User: What surface of the target does this nanobody cover?

Advisor: It covers a patch made mostly of beta strands on the outer membrane protein assembly factor BamB from Legionella clemsonensis. Structures and binding outcomes here are all computed, not measured.

User: These are the sequences, each numbered sequentially rather than by an antibody scheme.

Target: MWRKPASVYKNMAIDDTTLYITDSDDVVWAINRQNGQVNWKQVALKARGLTEPVLMDNRVIVGDKTGLLHVLAKSNGNLISRAQLGGAITTAPSISRNNIYVMTSNGKLNRFSVS

Starting nanobody: EVQLVESGGGLVQAGGFLRLSCELRGSTFSNAVMAWFRQAPGKEREFVAGMLGLINYAEFVKGRFTISRDNAKSTVYLQMSSLKPEDTAIYFCARRLIPEITRNYEDYDYWGRGTQVTVSS

Folding the sequences together gives this model.
Amino acid sequence: MWRKPASVYKNMAIDDTTLYITDSDDVVWAINRQNGQVNWKQVALKARGLTEPVLMDNRVIVGDKTGLLHVLAKSNGNLISRAQLGGAITTAPSISRNNIYVMTSNGKLNRFSVS
Amino acid sequence: EVQLVESGGGLVQAGGFLRLSCELRGSTFSNAVMAWFRQAPGKEREFVAGMLGLINYAEFVKGRFTISRDNAKSTVYLQMSSLKPEDTAIYFCARRLIPEITRNYEDYDYWGRGTQVTVSS
């Protein structure tokens, strides 16, 4: 097991094998938790003001300041889907069972499920 | 020549159910957003449900409707239950090639002709 500075851990999610991180440039990283090697990175979301990632099954989910909810594949970081909400997403989505709850800055609660 | 062909509308008693179907012809289905909108007389089209990986429902659905899709048949469904007279409307199927669900009907690129749903009290 390897270690990162404590401040990096605030922007991460973890499963059995992998750490998922949104960095300060809004790059999403998947890192092997055993040895620290990079499995993939997603650079197409730079400067969008990403939330910390949340995990759901085989998905990595982040929101952004422009009001987009992004769903990436855990395996390779490629975009699976997006949804446009009416206001900025500045707090991480919440996962409950098969639902994704997203609060936008205008106070609106949005609910999505996965198919 | 993209076509959306809806079916399954009709007259039903309050509390009843209907299953709407919409087949997409002439275009790629699996990576497109599919959505249902409805329009009552004198009102704007309003979002009912949409899906591509994610699923989103309008608040008025309150668990009564279920959207689903069958990629092999290039078909999206709306299973409607606990129907109310206020659900009376023309129901439209819509497609958006951009993989981003939106509730704004102006963002959808293709539309079906609609199917009438009438719920008697």
């Amino acid at each position: 097991m390897w270690r990162k500075p404590a401040s990096v851990y605030k922007n991460m999610a973890i499963d059995d094998t992998t750490l998922y991180i949104t960095d300060s440039d809004d790059v999403v990283w998947a890192i092997n938790r055993q040895n620290g090697q990079v499995n993939w990175k997603q650079v197409a979301l730079k400067a969008r003001g990403l939330t910390e990632p949340v995990l759901m099954d085989n998905r990595v989910i982040v929101g952004d300041k422009t009001g987009l909810l992004h769903v990436l594949a855990k395996s390779n970081g490629n975009l699976i889907s997006r949804a446009q909400l009416g206001g900025a997403i500045t707090t991480a989505p919440s996962i409950s069972r098969n639902n994704i709850y997203v609060m936008t800055s205008n106070g609106k609660l949005n609910r999505f499920s996965v198919s | 020549e993209v076509q959306l062909v809806e079916s399954g509308g009709g007259l039903v008693q309050a509390g009843g159910f209907l299953r709407l179907s919409c087949e997409l012809r002439g275009s790629t289905f699996s990576n497109a957003v599919m959505a249902w909108f409805r329009q009552a007389p004198g009102k704007e089209r309003e979002f009912v449900a949409g899906m591509l990986g994610l699923i989103n429902y309008a608040e008025f659905v309150k668990g009564r409707f279920t959207i689903s899709r069958d990629n092999a048949k290039s078909t999206v469904y709306l299973q409607m239950s606990s129907l109310k007279p206020e659900d009376t409307a023309i129901y439209f199927c819509a497609r958006r090639l951009i993989p981003e669900i939106t509730r704004n009907y102006e963002d959808y690129d293709y539309w079906g002709r609609g199917t009438q749903v009438t719920v008697s009290s």

How do they meet?

Advisor: The binder's CDR2 lies along target residues Arg111 to Ser115 and also reaches Val71 and Ser81. Its CDR3 pairs with the target backbone at Arg82 and Gln84.

User: Is N56D predicted to enhance binding?

Advisor: No, predicted binding is about the same, so the starting design remains the current lead. In CDR2, Asn56 packs against target Phe112 and hydrogen-bonds to the backbone of target Arg111. Asp keeps only the packing, suggesting that this bond matters little.

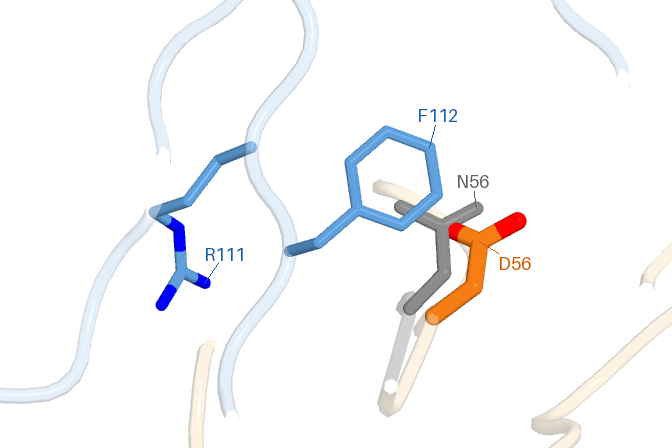
N56D near target Arg111 and Phe112, with the old side chain gray, the new one orange and target residues blue. In every panel, a dashed line is a polar contact in that particular model; the text goes by what most predictions agree on, which may be fewer bonds.

User: What is the computed verdict on L54H: tighter, looser or the same?

Advisor: Much looser. Leu54 in CDR2 rests on target Val71 and Phe112, while the His design has no reliable placement. A polar ring probably suits that greasy spot poorly.

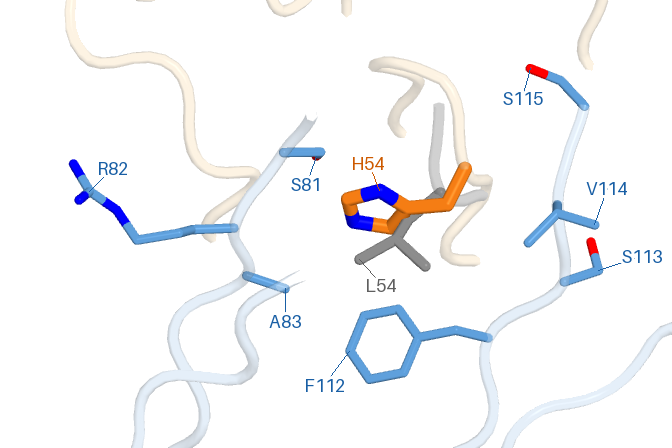
L54H overlaid on the earlier pose, near target Ser81, Ala83 and Phe112.

User: I'm curious whether P99R+I101P holds the target more firmly.

Advisor: No, far less firmly in the model, with no dependable pose. In CDR3, Pro99 bonds backbone to backbone with target Arg82, and Ile101 with target Arg82 and Gln84. Proline at 101 lacks an amide hydrogen and may break this pairing, though neither change is tested alone.

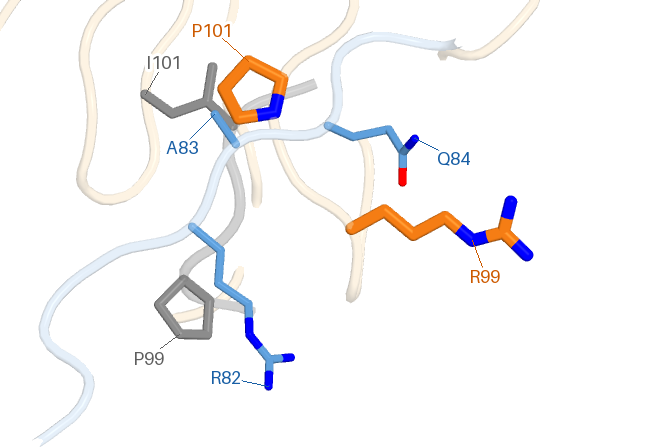
P99R+I101P beside target Arg82, Ala83 and Gln84.

User: Is the L54N design predicted to be the better binder?

Advisor: No, it is predicted far worse and finds no convincing pose. Asn is close to Leu in size, so its polarity is the likely problem against target Val71 and Phe112.

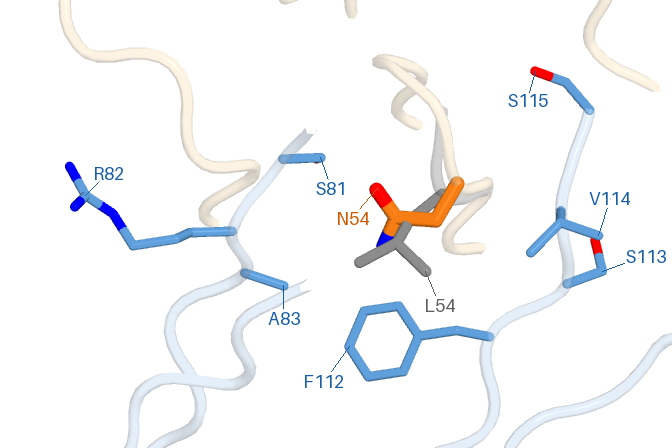
L54N overlaid on the earlier pose, near target Ser81, Ala83 and Phe112.

User: Does L54F+N56H enhance binding?

Advisor: No, it reduces predicted binding. His56 keeps Asn's contacts, and Phe54 adds target Leu69, Arg82 and Ala83 to those around it. However, binder Gly53 loses its bonds to target Ser115 and bonds to target Arg59 instead. The ring may crowd the loop, but the contacts don't settle the cause.

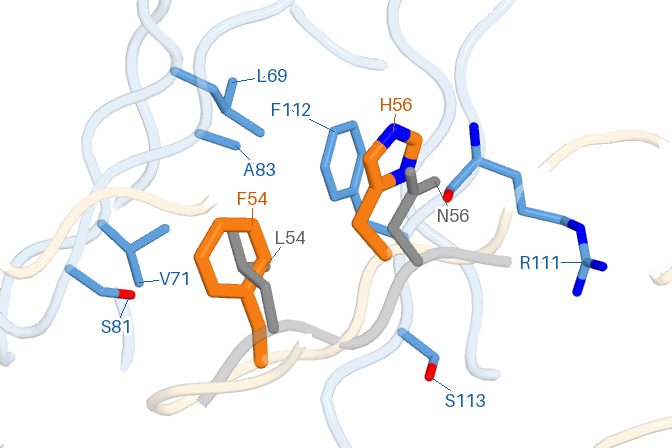
L54F+N56H among target Leu69, Val71, Arg111 and Phe112.

User: And the verdict on P99Q+R103I?

Advisor: Much looser, by prediction. Gln99 keeps the backbone bond to target Arg82, and CDR3 position 103 has no lasting contact before or after. Farther off, binder Leu54 loses target Phe112 and binder Asn56 loses target Arg111. The changes may reshape CDR3, since their own contacts don't explain the drop.

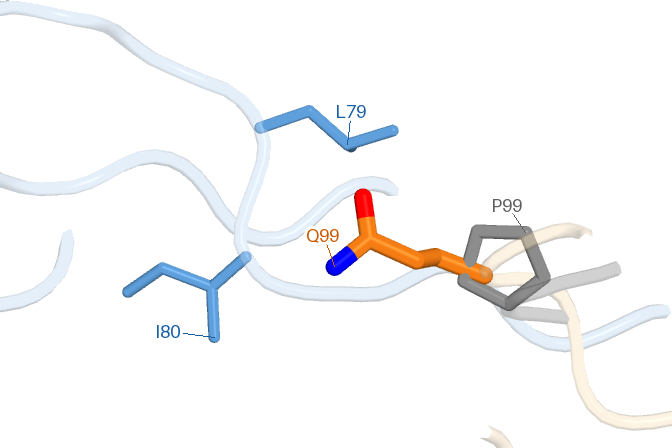
P99Q near target Leu79 and Ile80.

User: Does E100V leave the target more firmly bound?

Advisor: Yes, the model has it more firmly bound, and this design becomes the current lead. In CDR3, Val gives up Glu's salt bridge to target Arg82 and its contact with target Leu68, but still packs along target Arg82, Ala83 and Gln84. Binder Leu54 gains a backbone bond to target Ser81. Beta-branched Val favors an extended backbone, which may help the strands pair.

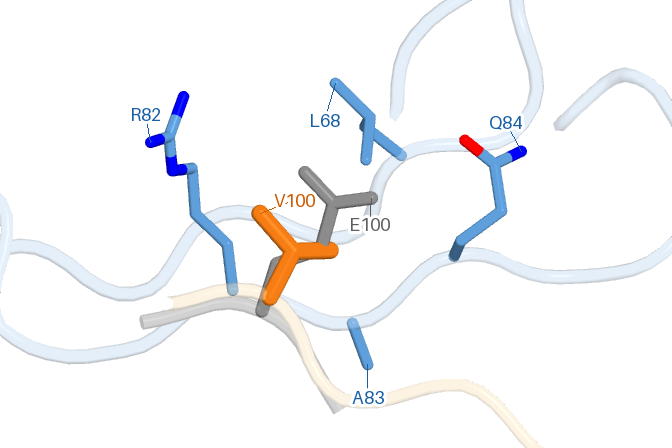
E100V beside target Leu68, Arg82, Ala83 and Gln84.

User: With Val100 carried forward, is L54F predicted to be better?

Advisor: No, it is predicted far worse, without a trustworthy pose. Leu fits against target Val71, Ser81 and Phe112. Phe is hydrophobic too, so its bulk or shape is probably the obstacle.

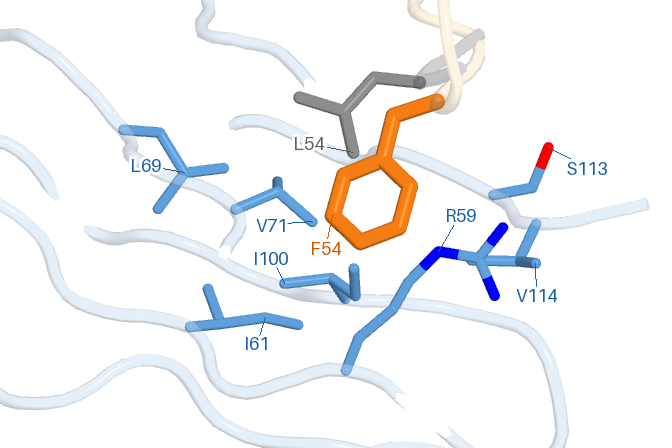
L54F near target Ile61, Leu69, Val71 and Ile100.

User: Does V100D enhance binding?

Advisor: No, it sharply reduces predicted binding. Asp forms a salt bridge with target Arg82 but loses Val's packing on target Ala83 and Gln84, and CDR2 loses bonds to target Ser81 and Ser115. Packing along this strand seems worth more than pairing charges.

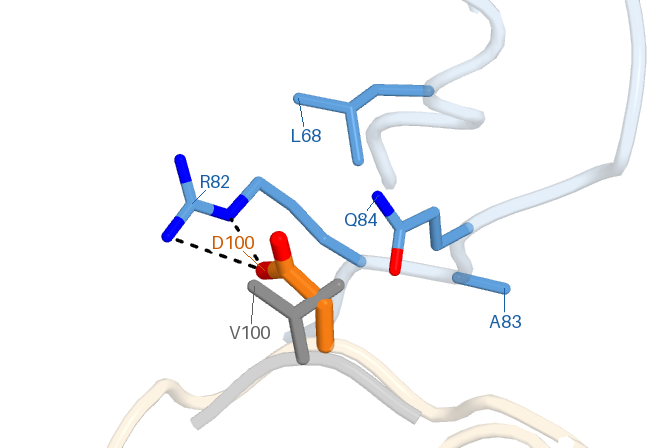
V100D beside target Arg82, Ala83 and Gln84.

User: Tighter, looser or the same for I55D?

Advisor: Much looser, as computed. Ile55 in CDR2 pairs with the backbone of target Ser113 and leans on target Ser115. Asp keeps the pairing and hydrogen-bonds to Ser115, while binder Gly53 loses its bonds to that residue and binder Leu54 its bond to target Ser81. The new bonds may not repay the cost of taking a charge out of water.

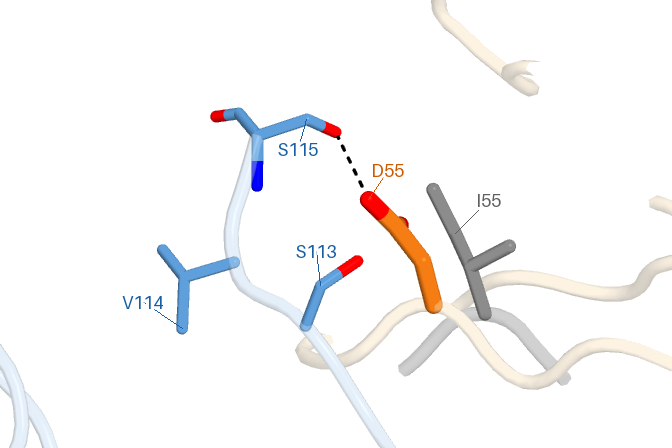
I55D beside target Ser113, Val114 and Ser115.

User: I wonder whether L54Q gives a firmer hold than the current lead.

Advisor: No, the predicted hold is far weaker, and no credible pose emerges. Like His and Asn, Gln would bring a polar group to where Leu meets target Val71 and Phe112.

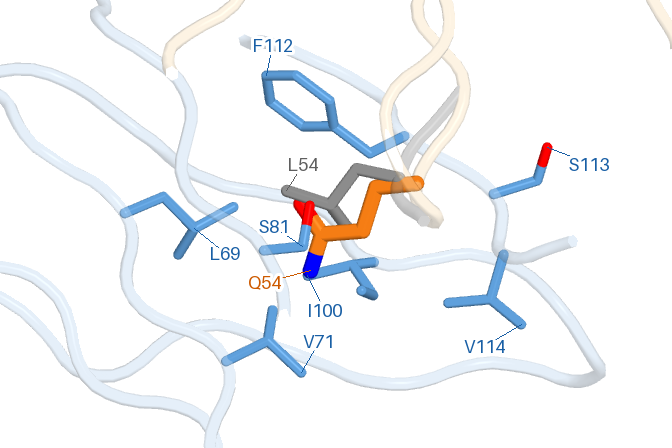
L54Q overlaid on the earlier pose, near target Leu69, Val71 and Phe112.

User: Is N56F+Y57T predicted to be the better binder?

Advisor: No, it is predicted comparable, and the current lead stays. Phe56 loses the bond to target Arg111 but packs on target Leu85 as well as Phe112, so a ring appears to fit here. CDR2 position 57 only grazes target Arg111 as either Tyr or Thr.

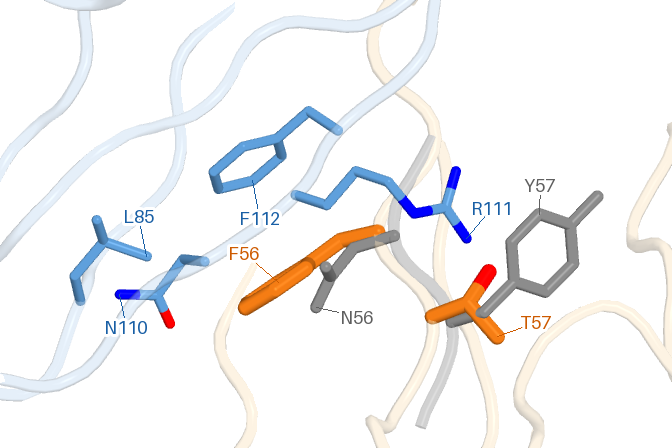
N56F+Y57T near target Leu85, Asn110, Arg111 and Phe112.

User: Does L54I+N56Y enhance binding?

Advisor: Yes, it enhances predicted binding and becomes the current lead. Ile54 keeps target Val71 and Phe112 but lets go of Ser81. Tyr56 gives up Asn's bond to target Arg111, packs against target Leu85, Asn110 and Phe112, and hydrogen-bonds to Asn110. Binder Tyr57 now pairs with the backbone of target Arg111, and binder Gly53 trades target Ser115 for Arg59. A ring with a polar tip plausibly suits this mixed surface, but the credit belongs to the pair of changes.

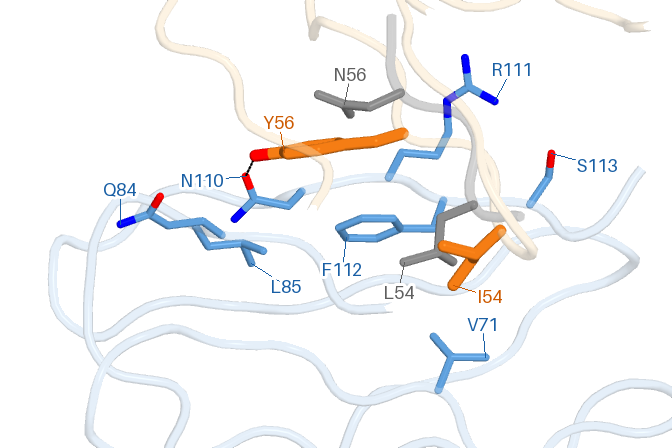
L54I+N56Y among target Val71, Leu85, Asn110 and Phe112.

User: Building on that design, what is the verdict on Y57D+I101F?

Advisor: Much looser in the prediction. The pose shifts, with Asp57 bonding to target Ser113 in place of Arg111, and binder Ile54 losing target Phe112. Phe101 keeps Ile's contacts with target Arg82 to Gln84. CDR2 seems to slip along the strand, though either change could be responsible.

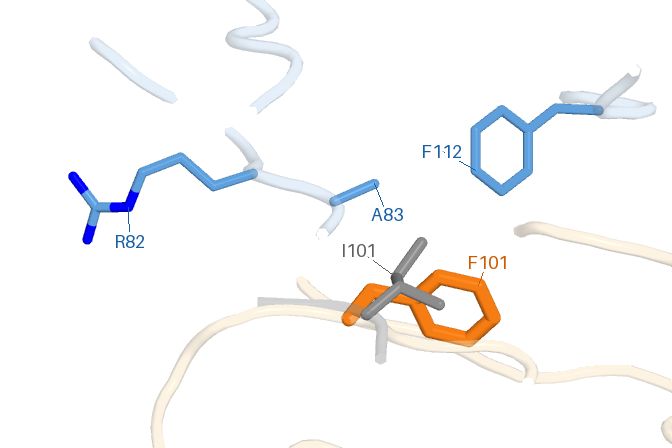
I101F beside target Arg82, Ala83 and Phe112.

User: Would Y57K hold the target more firmly?

Advisor: No, less firmly in the model. Tyr57 packs on target Arg111 and pairs with its backbone, whereas Lys hardly reaches it. Binder Tyr56 also loses target Leu85, and binder Pro99 its bond to target Arg82. Repulsion between the Lys and Arg111 may contribute.

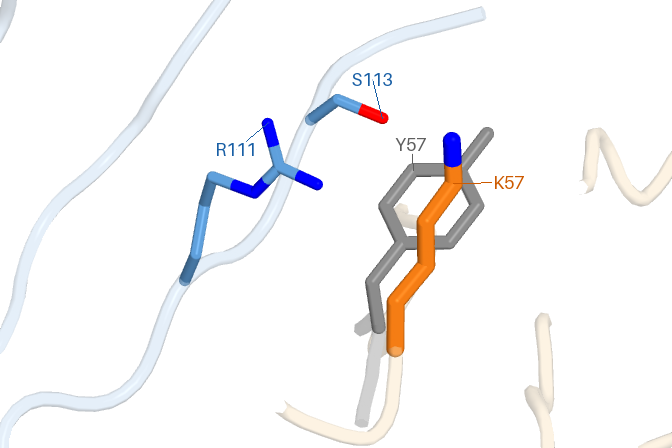
Y57K near target Arg111 and Ser113.

User: Is V100I predicted to be better?

Advisor: No, it is predicted comparable, so Val stays. Both pack along target Arg82, Ala83 and Gln84, and the extra carbon finds no new partner.

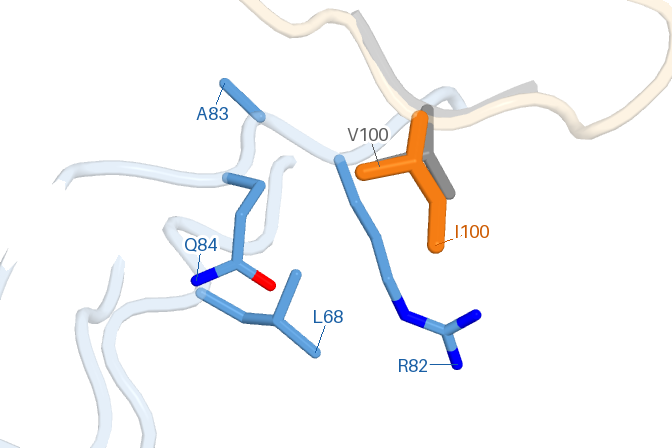
V100I beside target Arg82, Ala83 and Gln84.

User: Which design comes out best overall?

Advisor: The one carrying L54I+N56Y+E100V. It is predicted to bind far better than the start, with a confidently modelled interface.

Its sequence is: EVQLVESGGGLVQAGGFLRLSCELRGSTFSNAVMAWFRQAPGKEREFVAGMLGIIYYAEFVKGRFTISRDNAKSTVYLQMSSLKPEDTAIYFCARRLIPVITRNYEDYDYWGRGTQVTVSS

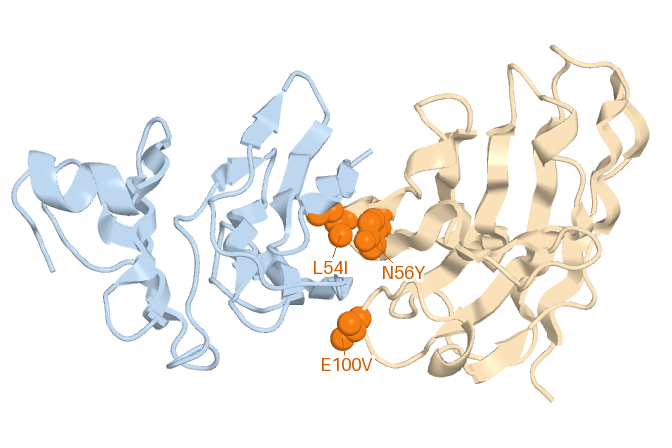
The final complex, with the target pale blue, the binder pale orange and the side chains at L54I, N56Y and E100V as orange spheres.

User: What does this target want from a binder?

Advisor: The predictions favor two stretches of backbone pairing: binder positions 55 and 57 with target Ser113 and Arg111, and binder positions 99 and 101 with target Arg82 and Gln84.

In CDR2, they favor Leu or Ile at 54 against target Val71 and Phe112, and Ile over Asp at 55. Position 56 is tolerant, and Tyr there, together with Ile54, does best. That design also favors keeping Tyr57 against target Arg111. In CDR3, they favor Val or Ile at 100, with Pro99 and Ile101 retained, although those two are only changed alongside other residues.

They argue against polar residues or Phe at 54, charged residues at 55 or 57, and an acidic residue at 100, even though it forms a salt bridge with target Arg82.